Designing a minibinder against an Arthrobacter DUF222 protein

The target is a DUF222 domain-containing protein from an unclassified Arthrobacter, and the sequence used here may be just one domain of it. The binding site is made mostly of loops, with a few residues supplied by helices.

Target sequence: MTIDNDDANLPAQLDSHGVDDSAEVSRSWDHIGAIIVDAALQRRQNYHATVRPRVVALIEAWPDAATTSGFRRHLDTGTLSDVIDWPSPGRLAQVEDMTRVFESQGIETVAELRGALGDHASRAVLREALGAVRHVSPKTLDYIDTLSGVSTGGAVEE

Starting binder, 63 residues: SDALWASPEMKAAMKEVRKFAKSLGFTDEQFIEAYNFMHGDSDEDDTVEDVVDDGVMYFKSAQ

A model of the two together, with the target as the first chain:
């Protein structure tokens, strides 16, 4: 029995009713800030009730955070907690640390992130750097592939 | 870790998260389901505070 059976919340029902389109439901963003925040909040949270609304709020508030430098400018205002309605410092620190990795790797756009994740050598370097961030596990790294839209269905082709 | 989740500190903290969920109208069955979900998505760096914060956000967002 899922937690959604007795819940009239529409987002939770969409999770329950996603069977027809569930394999095609995209969790990719063309927004660097959205990818980082989605990845940082995903762990131990219901995606449609908790994560996605906060990522959408971020995109709406900070459309120019679609690039790493744009996201950095907004992060420096100290208002991320308010924008995504997330008071706990742990996930906010994770967002900051992941952003620093993108900065150190020269990743500015989602297309550049996708390119780095799609190239064998740069992929290994980027995943090692991200994996050193607290709470970024192999599961999180695989999820970032999905969020960036990198074609990893043929990961064995490398 | 299993040691963290078995700890007296975690047990006490989960009683507080349960009370919070109940105050929002969630049943004990819904709390147990959320507890199992959170436990299944743990990592070695988790603290009691991390799990409590996640639990509060889980129920606050689901109401």

On the target, the site includes Arg43 to Asn46, Ala49, Thr50, Arg54, Asp85 to Ser88, Arg91, Arg134, His135, Ser137 and Lys139. The binder faces it with its third and fourth helices and the loop between them. All structures and outcomes here come from computed predictions, not from measured affinities. Each trial mutates the running best, initially the starting binder, and is compared with it.

Trial 1. Q: What do S1N, A3E, I32E and M38L do together? Binder Met38, in helix 3, rests against target Arg44, while the other three positions have no lasting contact with the target. A: Predicted binding is about the same, and the mutations are not kept. Leu38 takes over the packing on Arg44, although binder Asp54 stops packing against that arginine. The other new side chains stay clear of the target.

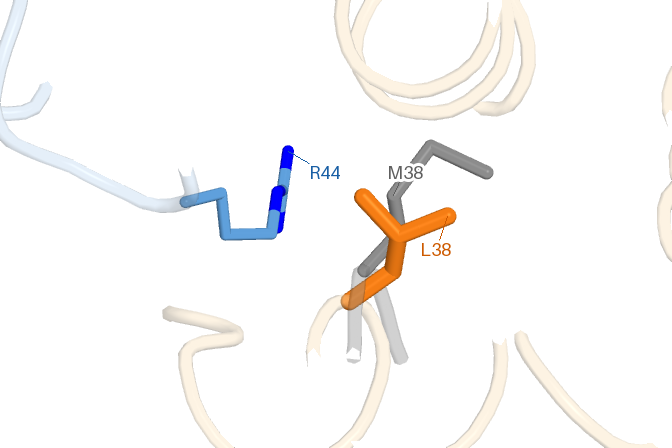
M38L beside target Arg44, with the old side chain in gray, the new one in orange and target residues in blue. Each close-up shows one of several predicted models, with close polar atoms joined by dashes; only those that persist from model to model count as bonds in the text.

Trial 2. Q: How does the binder fare with S42Y, D46R, V51Q and D54Q? Its Ser42 and Val51 only graze target Arg44, and its loop residue Asp46 forms salt bridges with Arg43 and Arg44. Asp54, in helix 4, pairs with target Arg44 and Arg91, packs on Arg44 and makes a backbone hydrogen bond to Gln45. A: It is a far poorer predicted binder, with no reliable placement on the target. Neutralizing one acid and reversing the charge of another beside these arginines is a plausible cause, though no mutation is tested alone.

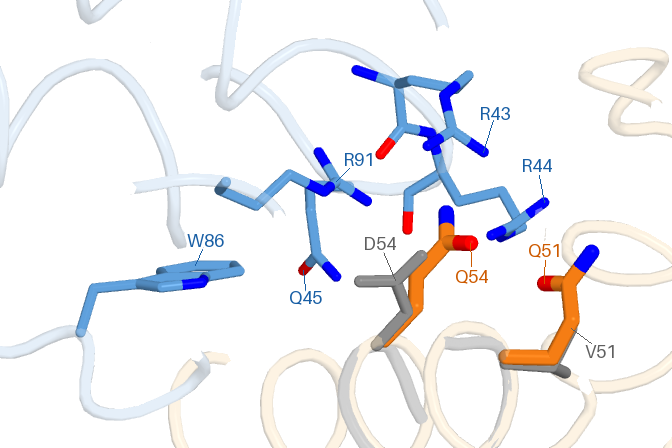
D54Q and V51Q with target Arg43, Arg44, Gln45, Trp86 and Arg91.

Trial 3. Q: What about D41Y alone? Binder Asp41, in the loop, lies against target Arg43 and Arg44, hydrogen-bonds with Arg44 and forms a salt bridge with Lys139. A: The mutation is expected to hurt. Tyr41 retains packing and a backbone hydrogen bond with Arg44, but loses the Lys139 bridge, the Arg43 contact and the side-chain bond to Arg44's backbone. A neutral ring probably cannot replace a compact carboxylate among these positive charges.

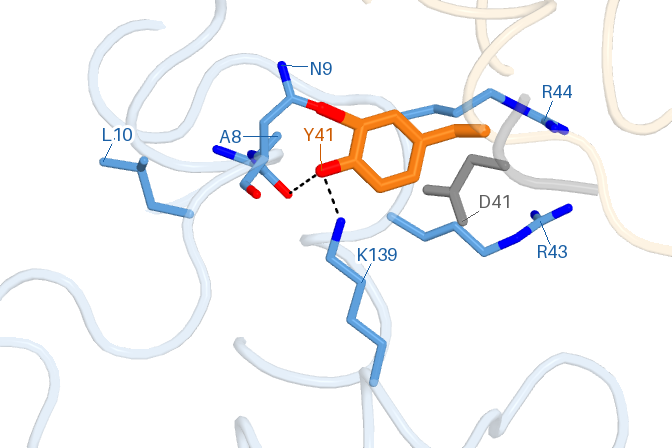
D41Y with target Arg43, Arg44, Lys139 and residues Ala8 to Leu10.

Trial 4. Q: What follows from M38R, D43N and S61H? Binder Met38 touches target Arg44, and binder Asp43 pairs with Arg43 and hydrogen-bonds to His135. Ser61, in helix 4, contacts target Thr50 and hydrogen-bonds to Arg54. A: The variant is predicted to bind more weakly, in a shifted pose. Arg38 still touches Arg44, Asn43 engages His135 without the salt bridge, and His61 keeps both of the serine's partners. Placing an arginine against an arginine may be costly, but the three effects cannot be separated.

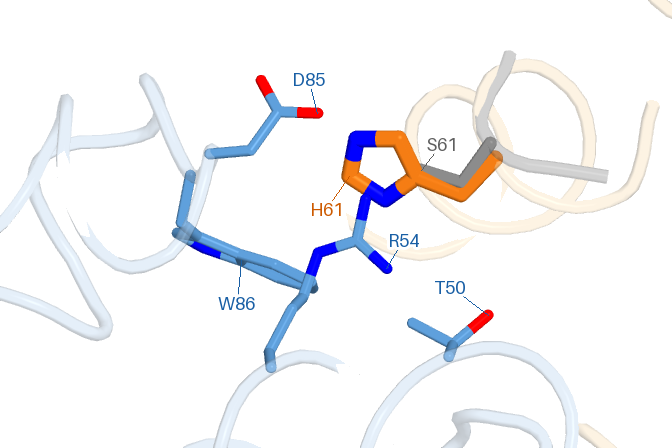
S61H with target Thr50, Arg54, Asp85 and Trp86.

Trial 5. Q: Do E33S, T47V and Q63R matter? Binder Glu33, in helix 3, and the terminal Gln63 have no stable target partner, while Thr47, in the loop, just brushes target Arg134. A: They are expected to hurt greatly, and no dependable complex emerges. Direct contacts do not explain this. The binder becomes less negative opposite a basic site, and valine might disturb the loop, but both ideas are conjecture.

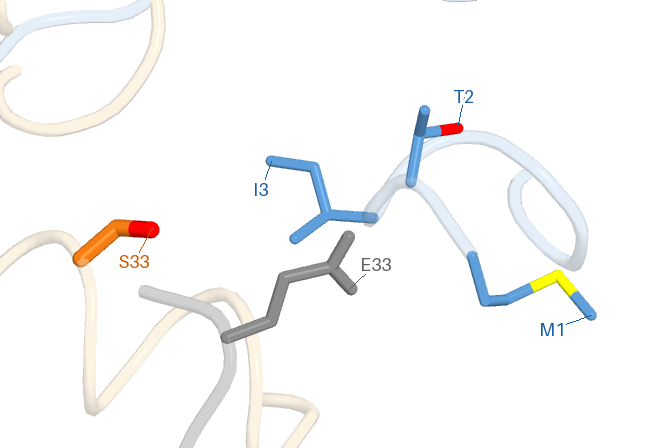
E33S with target Met1, Thr2 and Ile3.

Trial 6. Q: What is the effect of E16D, A34G, D43L and D45E? Binder Glu16 and Ala34 make no persistent target contact. In the loop, Asp43 bonds to target Arg43 and His135, and Asp45 lies against Arg134 with a backbone hydrogen bond. A: This is a better predicted binder, and it becomes the running best with all four mutations. The pose shifts, Leu43 nestles against target Arg43, His135 and Ser137, and Glu45 packs on His135 and hydrogen-bonds to its backbone. Binder Asp46 also gains a hydrogen bond to His135, while Asp50 trades its own for packing. A closer fit around the histidine may outweigh the lost salt bridge, though the credit belongs to the group.

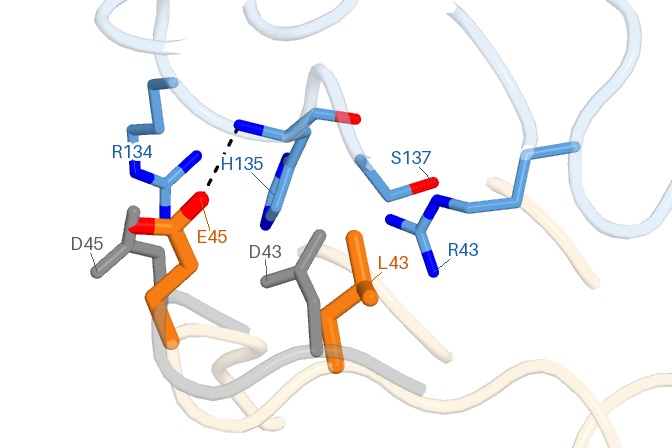
D43L and D45E with target Arg43, Arg134, His135 and Ser137.

Trial 7. Q: How does M57Y compare? Binder Met57, in helix 4, leans on target Trp86. A: Binding is predicted to be weaker. Tyr57 touches both Trp86 and Pro87, and binder Ser42 gains a hydrogen bond to target Arg44, so the contacts give no clear reason. Perhaps flexible methionine adapts to this surface more easily than a rigid ring.

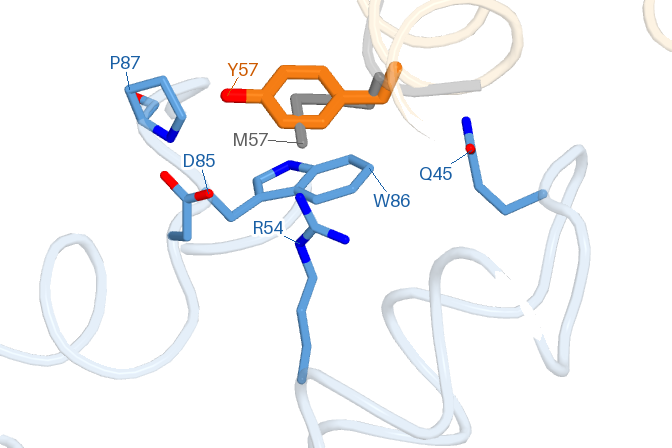
M57Y with target Gln45, Arg54, Asp85, Trp86 and Pro87.

Trial 8. Q: What happens with E33N, D50K and Y58V? Binder Glu33 has no regular partner on the target. In helix 4, Asp50 pairs with target Arg134 and touches His135, while Tyr58 lies against Gln45 and makes a backbone hydrogen bond to it. A: The variant is predicted to bind much more weakly, and its position is uncertain. Lysine would put like charges together at Arg134, and valine offers Gln45 less surface. Either could contribute, as could the loss of charge at position 33.

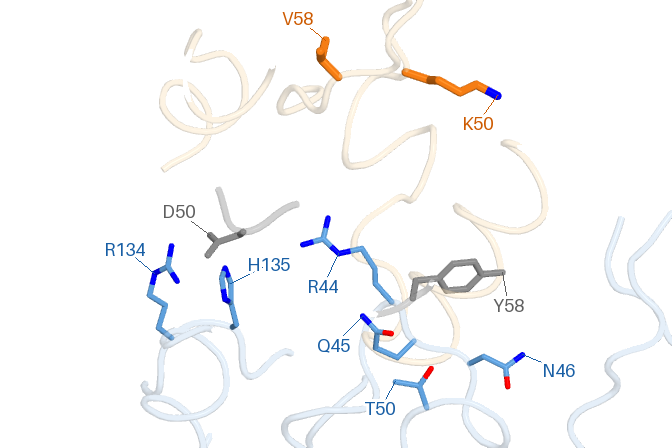
D50K and Y58V with target Arg44, Gln45, Asn46, Thr50, Arg134 and His135.

Trial 9. Q: What comes of D41Q, L43D, V51E and M57I? Binder Asp41 contacts target Arg43, Arg44 and Lys139, and Leu43 sits against Arg43, His135 and Ser137. Binder Val51 hardly reaches Arg44, and Met57 rests on Trp86. A: The result is a far poorer predicted binder without a trustworthy pose. Glutamine cannot form the Lys139 salt bridge, and aspartate lacks leucine's nonpolar surface. The variant is more negative overall, which suggests that placement matters more than net charge.

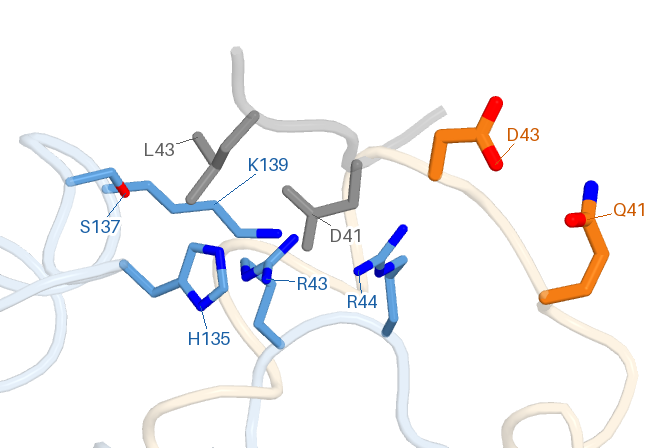
L43D and D41Q with target Arg43, Arg44, His135, Ser137 and Lys139.

Trial 10. Q: What does M38L do by itself? Binder Met38 still lies against target Arg44. A: It is expected to help, and Leu38 joins the running best. The packing remains, and the residue's backbone now hydrogen-bonds to Arg44. Leucine may seat this part of helix 3 better against the arginine. In trial 1 the same mutation had companions and a different background, either of which could account for the lack of a gain there.

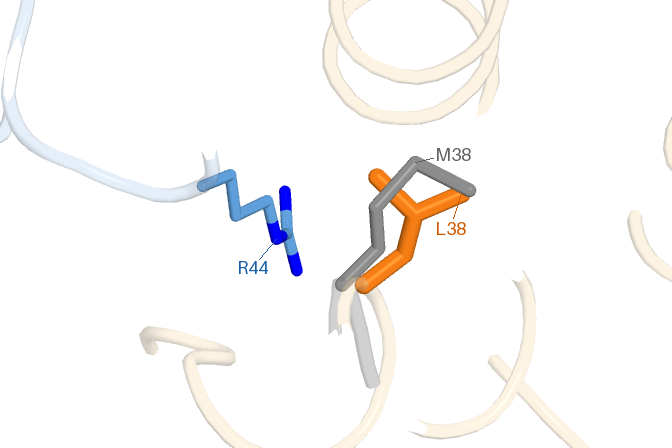
M38L beside target Arg44.

Trial 11. Q: How do F37Y, D41Y, E45L and D53E work out? Binder Phe37, in helix 3, covers target Arg44 and Gln45, and Asp41 engages Arg43 and Lys139. Binder Glu45 hydrogen-bonds with Arg134 and His135, and Asp53, in helix 4, touches Ser88. A: Together they are expected to hurt badly, leaving no credible binding mode. D41Y was already unfavorable alone, and leucine at position 45 cannot make a side-chain hydrogen bond to His135. Stripping these acids from the loop is a likely contributor.

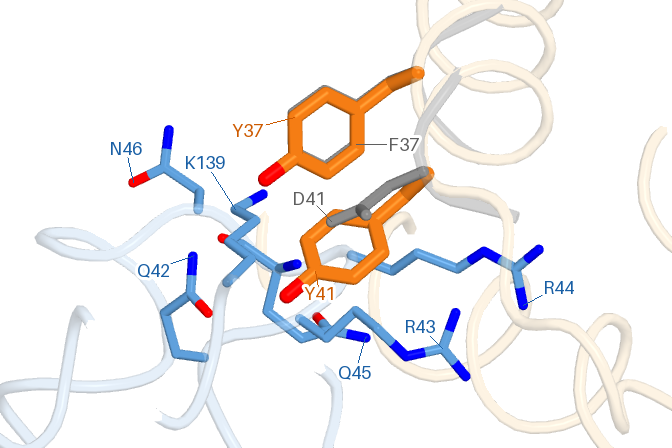
D41Y and F37Y with target Gln42 to Asn46 and Lys139.

Trial 12. Q: What about S7T, F20L and A62L? Binder Ser7 lies in an early loop, Phe20 in helix 2 and Ala62 at the end of helix 4, and none stays in contact with the target. A: The variant is predicted to bind more tightly, so all three enter the running best. Leu62 reaches target Asn46 and the pose shifts. Binder Asp54 adds a salt bridge to target Arg43, and Ser61 a hydrogen bond to Thr50. The longer side chain at position 62 may steady the helix end, although the two remote mutations could act through the fold.

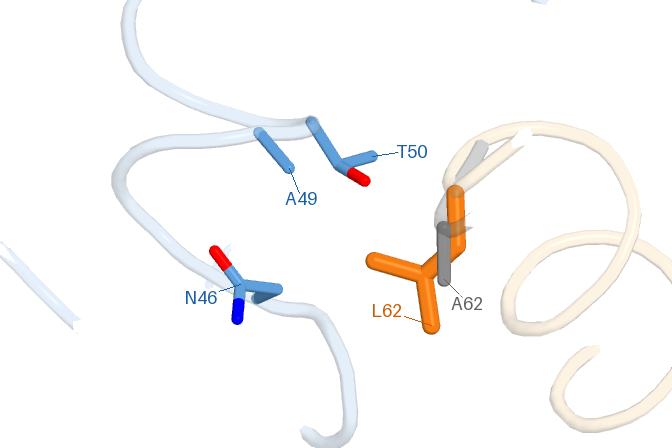
A62L with target Asn46, Ala49 and Thr50.

Trial 13. Q: Where do L38F, L43D and L62A lead? Binder Leu38 engages target Arg44, Leu43 touches Arg43, His135 and Ser137, and Leu62 meets Asn46. A: They give a much poorer predicted binder. Phe38 packs on Arg44 without the backbone hydrogen bond, and Ala62 merely skims target Ala49. Asp43 recovers its bonds to Arg43 and His135, but binder Glu45 no longer packs on the histidine and Asp46 loses its bond to it. The leucines as a set appear to offer a fit that a restored salt bridge cannot replace.

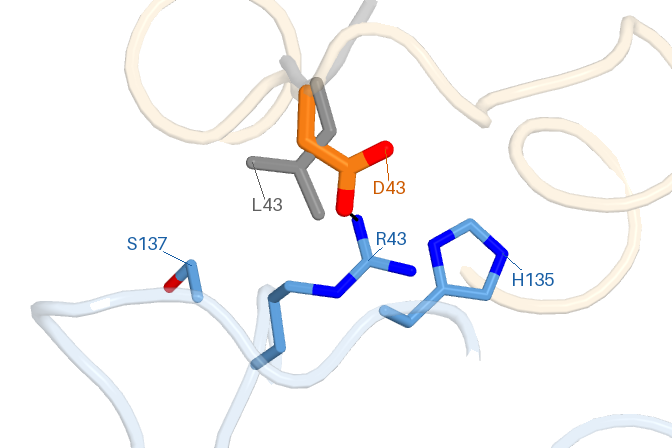
L43D with target Arg43, His135 and Ser137.

Trial 14. Q: What results from L38I, E45Q, D50G and D54N? Binder Leu38 contacts target Arg44, Glu45 contacts His135, and Asp50 pairs with Arg134. Binder Asp54 forms salt bridges with Arg43, Arg44 and Arg91. A: Predicted binding is far weaker, with no convincing docked arrangement. Amides resemble the acids in shape but lack their charge, and glycine both removes a side chain and tends to loosen helices. Lost charge pairing is the likeliest explanation, though it cannot be pinned on one position.

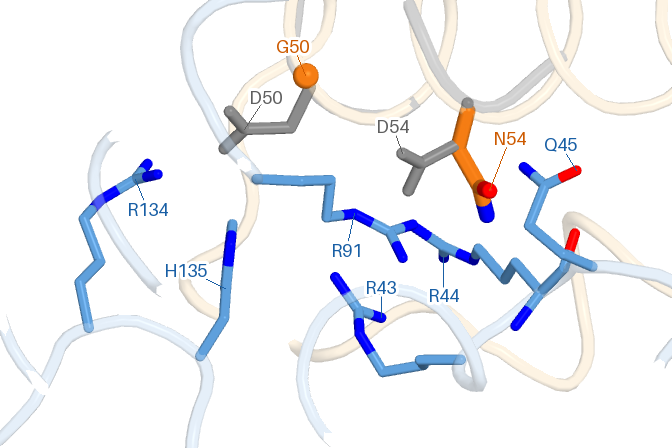
D54N and D50G with target Arg43, Arg44, Gln45, Arg91, Arg134 and His135.

Trial 15. Q: What does I32E do alone? Binder Ile32, in helix 3, has no sustained contact with the target. A: It is expected neither to help nor to hurt, and it is not kept. Glu32 finds no partner either. As in trial 1, an extra acid away from the interface seems to offer little.

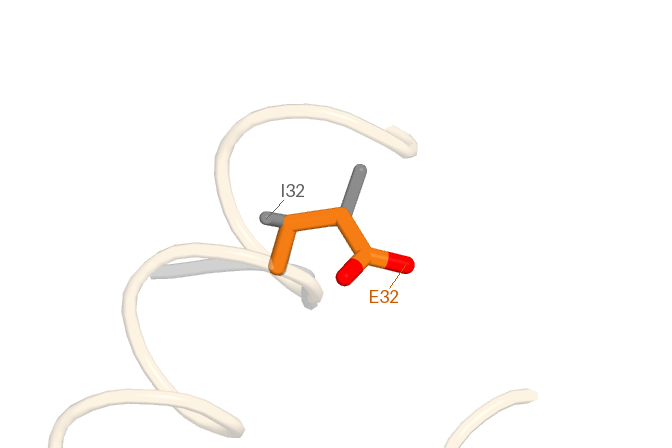
I32E, with no target residue near enough to be drawn.

Trial 16. Q: How do F37Y, D41Q, E45T and Y58N fare? Binder Phe37 lies on target Arg44 and Gln45, and Asp41 bonds to Arg43, Arg44 and Lys139. Binder Glu45 engages His135, and Tyr58 rests against Gln45. A: The variant is predicted to bind far more weakly. In a shifted pose, Tyr37 picks up target Pro11, Leu14 and Asp15, and Asn58 touches Leu14 and hydrogen-bonds with Arg44 and Gln45. Thr45 bonds to Arg134 and His135, but Gln41 keeps only packing on Arg44. The new contacts apparently fail to offset losses such as the Lys139 bridge and binder Leu38's hydrogen bond.

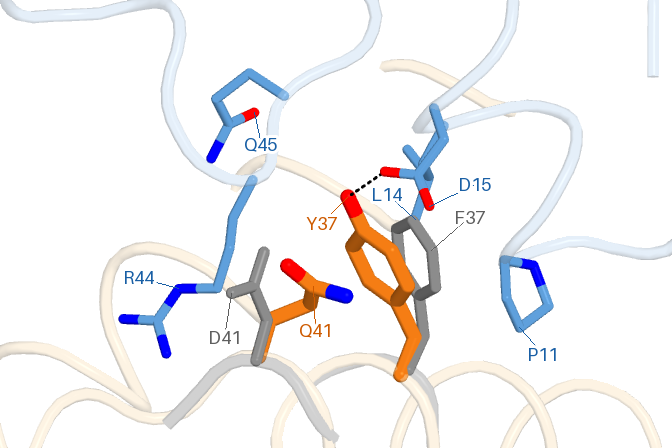
F37Y and D41Q with target Pro11, Leu14, Asp15, Arg44 and Gln45.

Trial 17. Q: What is the effect of F37L, L43F, D54T and L62I? Binder Phe37 touches target Arg44 and Gln45, and Leu43 fits against Arg43, His135 and Ser137. Binder Asp54 pairs with Arg43, Arg44 and Arg91, and Leu62 touches Asn46. A: The set is expected to hurt severely, and the complex cannot be modelled with confidence. Threonine cannot form the salt bridges of Asp54, making it a leading suspect, but the reshaped hydrophobic side chains may also fit poorly.

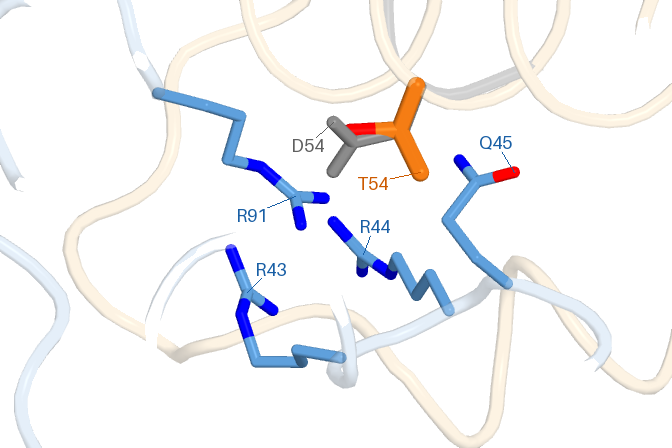
D54T with target Arg43, Arg44, Gln45 and Arg91.

The overall best is the design from trial 12, which carries S7T, E16D, F20L, A34G, M38L, D43L, D45E and A62L. It is a far better predicted binder than the start, and its interface is modelled with confidence.

Final sequence: SDALWATPEMKAAMKDVRKLAKSLGFTDEQFIEGYNFLHGDSLEEDTVEDVVDDGVMYFKSLQ

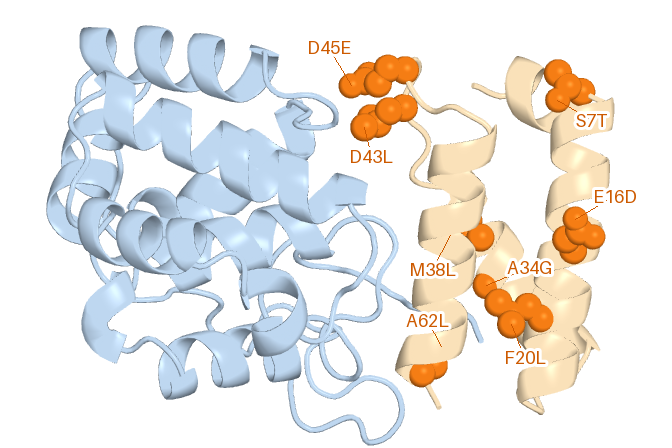
The whole final complex, with the target in pale blue, the binder in pale orange and side chains that differ from the start as orange spheres.

For this target, the predictions favor acids placed directly against the basic residues. Binder Asp41 pairs with target Lys139, Asp46 with Arg43 and Arg44, Asp50 with Arg134, and Asp54 with Arg43, Arg44 and Arg91, while binder Glu45 hydrogen-bonds to the backbone of His135. Of these positions, only 41 is tested alone.

Around the acids, the predictions favor hydrophobic side chains of the appropriate shape. Binder Phe37 and Tyr58 cover target Gln45, Phe37 and Leu38 lie on Arg44, Leu43 fits beside His135, Met57 rests on Trp86 and Pro87, and Leu62 reaches Asn46. Single mutations support leucine over methionine at position 38 and methionine over tyrosine at 57, while the other preferences rest on grouped changes. Small polar residues complete the interface, with binder Ser42 bonding to target Arg44 and Ser61 to Thr50.

The predictions argue against neutralizing or reversing the acids at 41, 46, 50 and 54, and against tyrosine at 41 or 57. They also give no reason to add negative charge away from the site, or to assume that an extra contact makes a better design.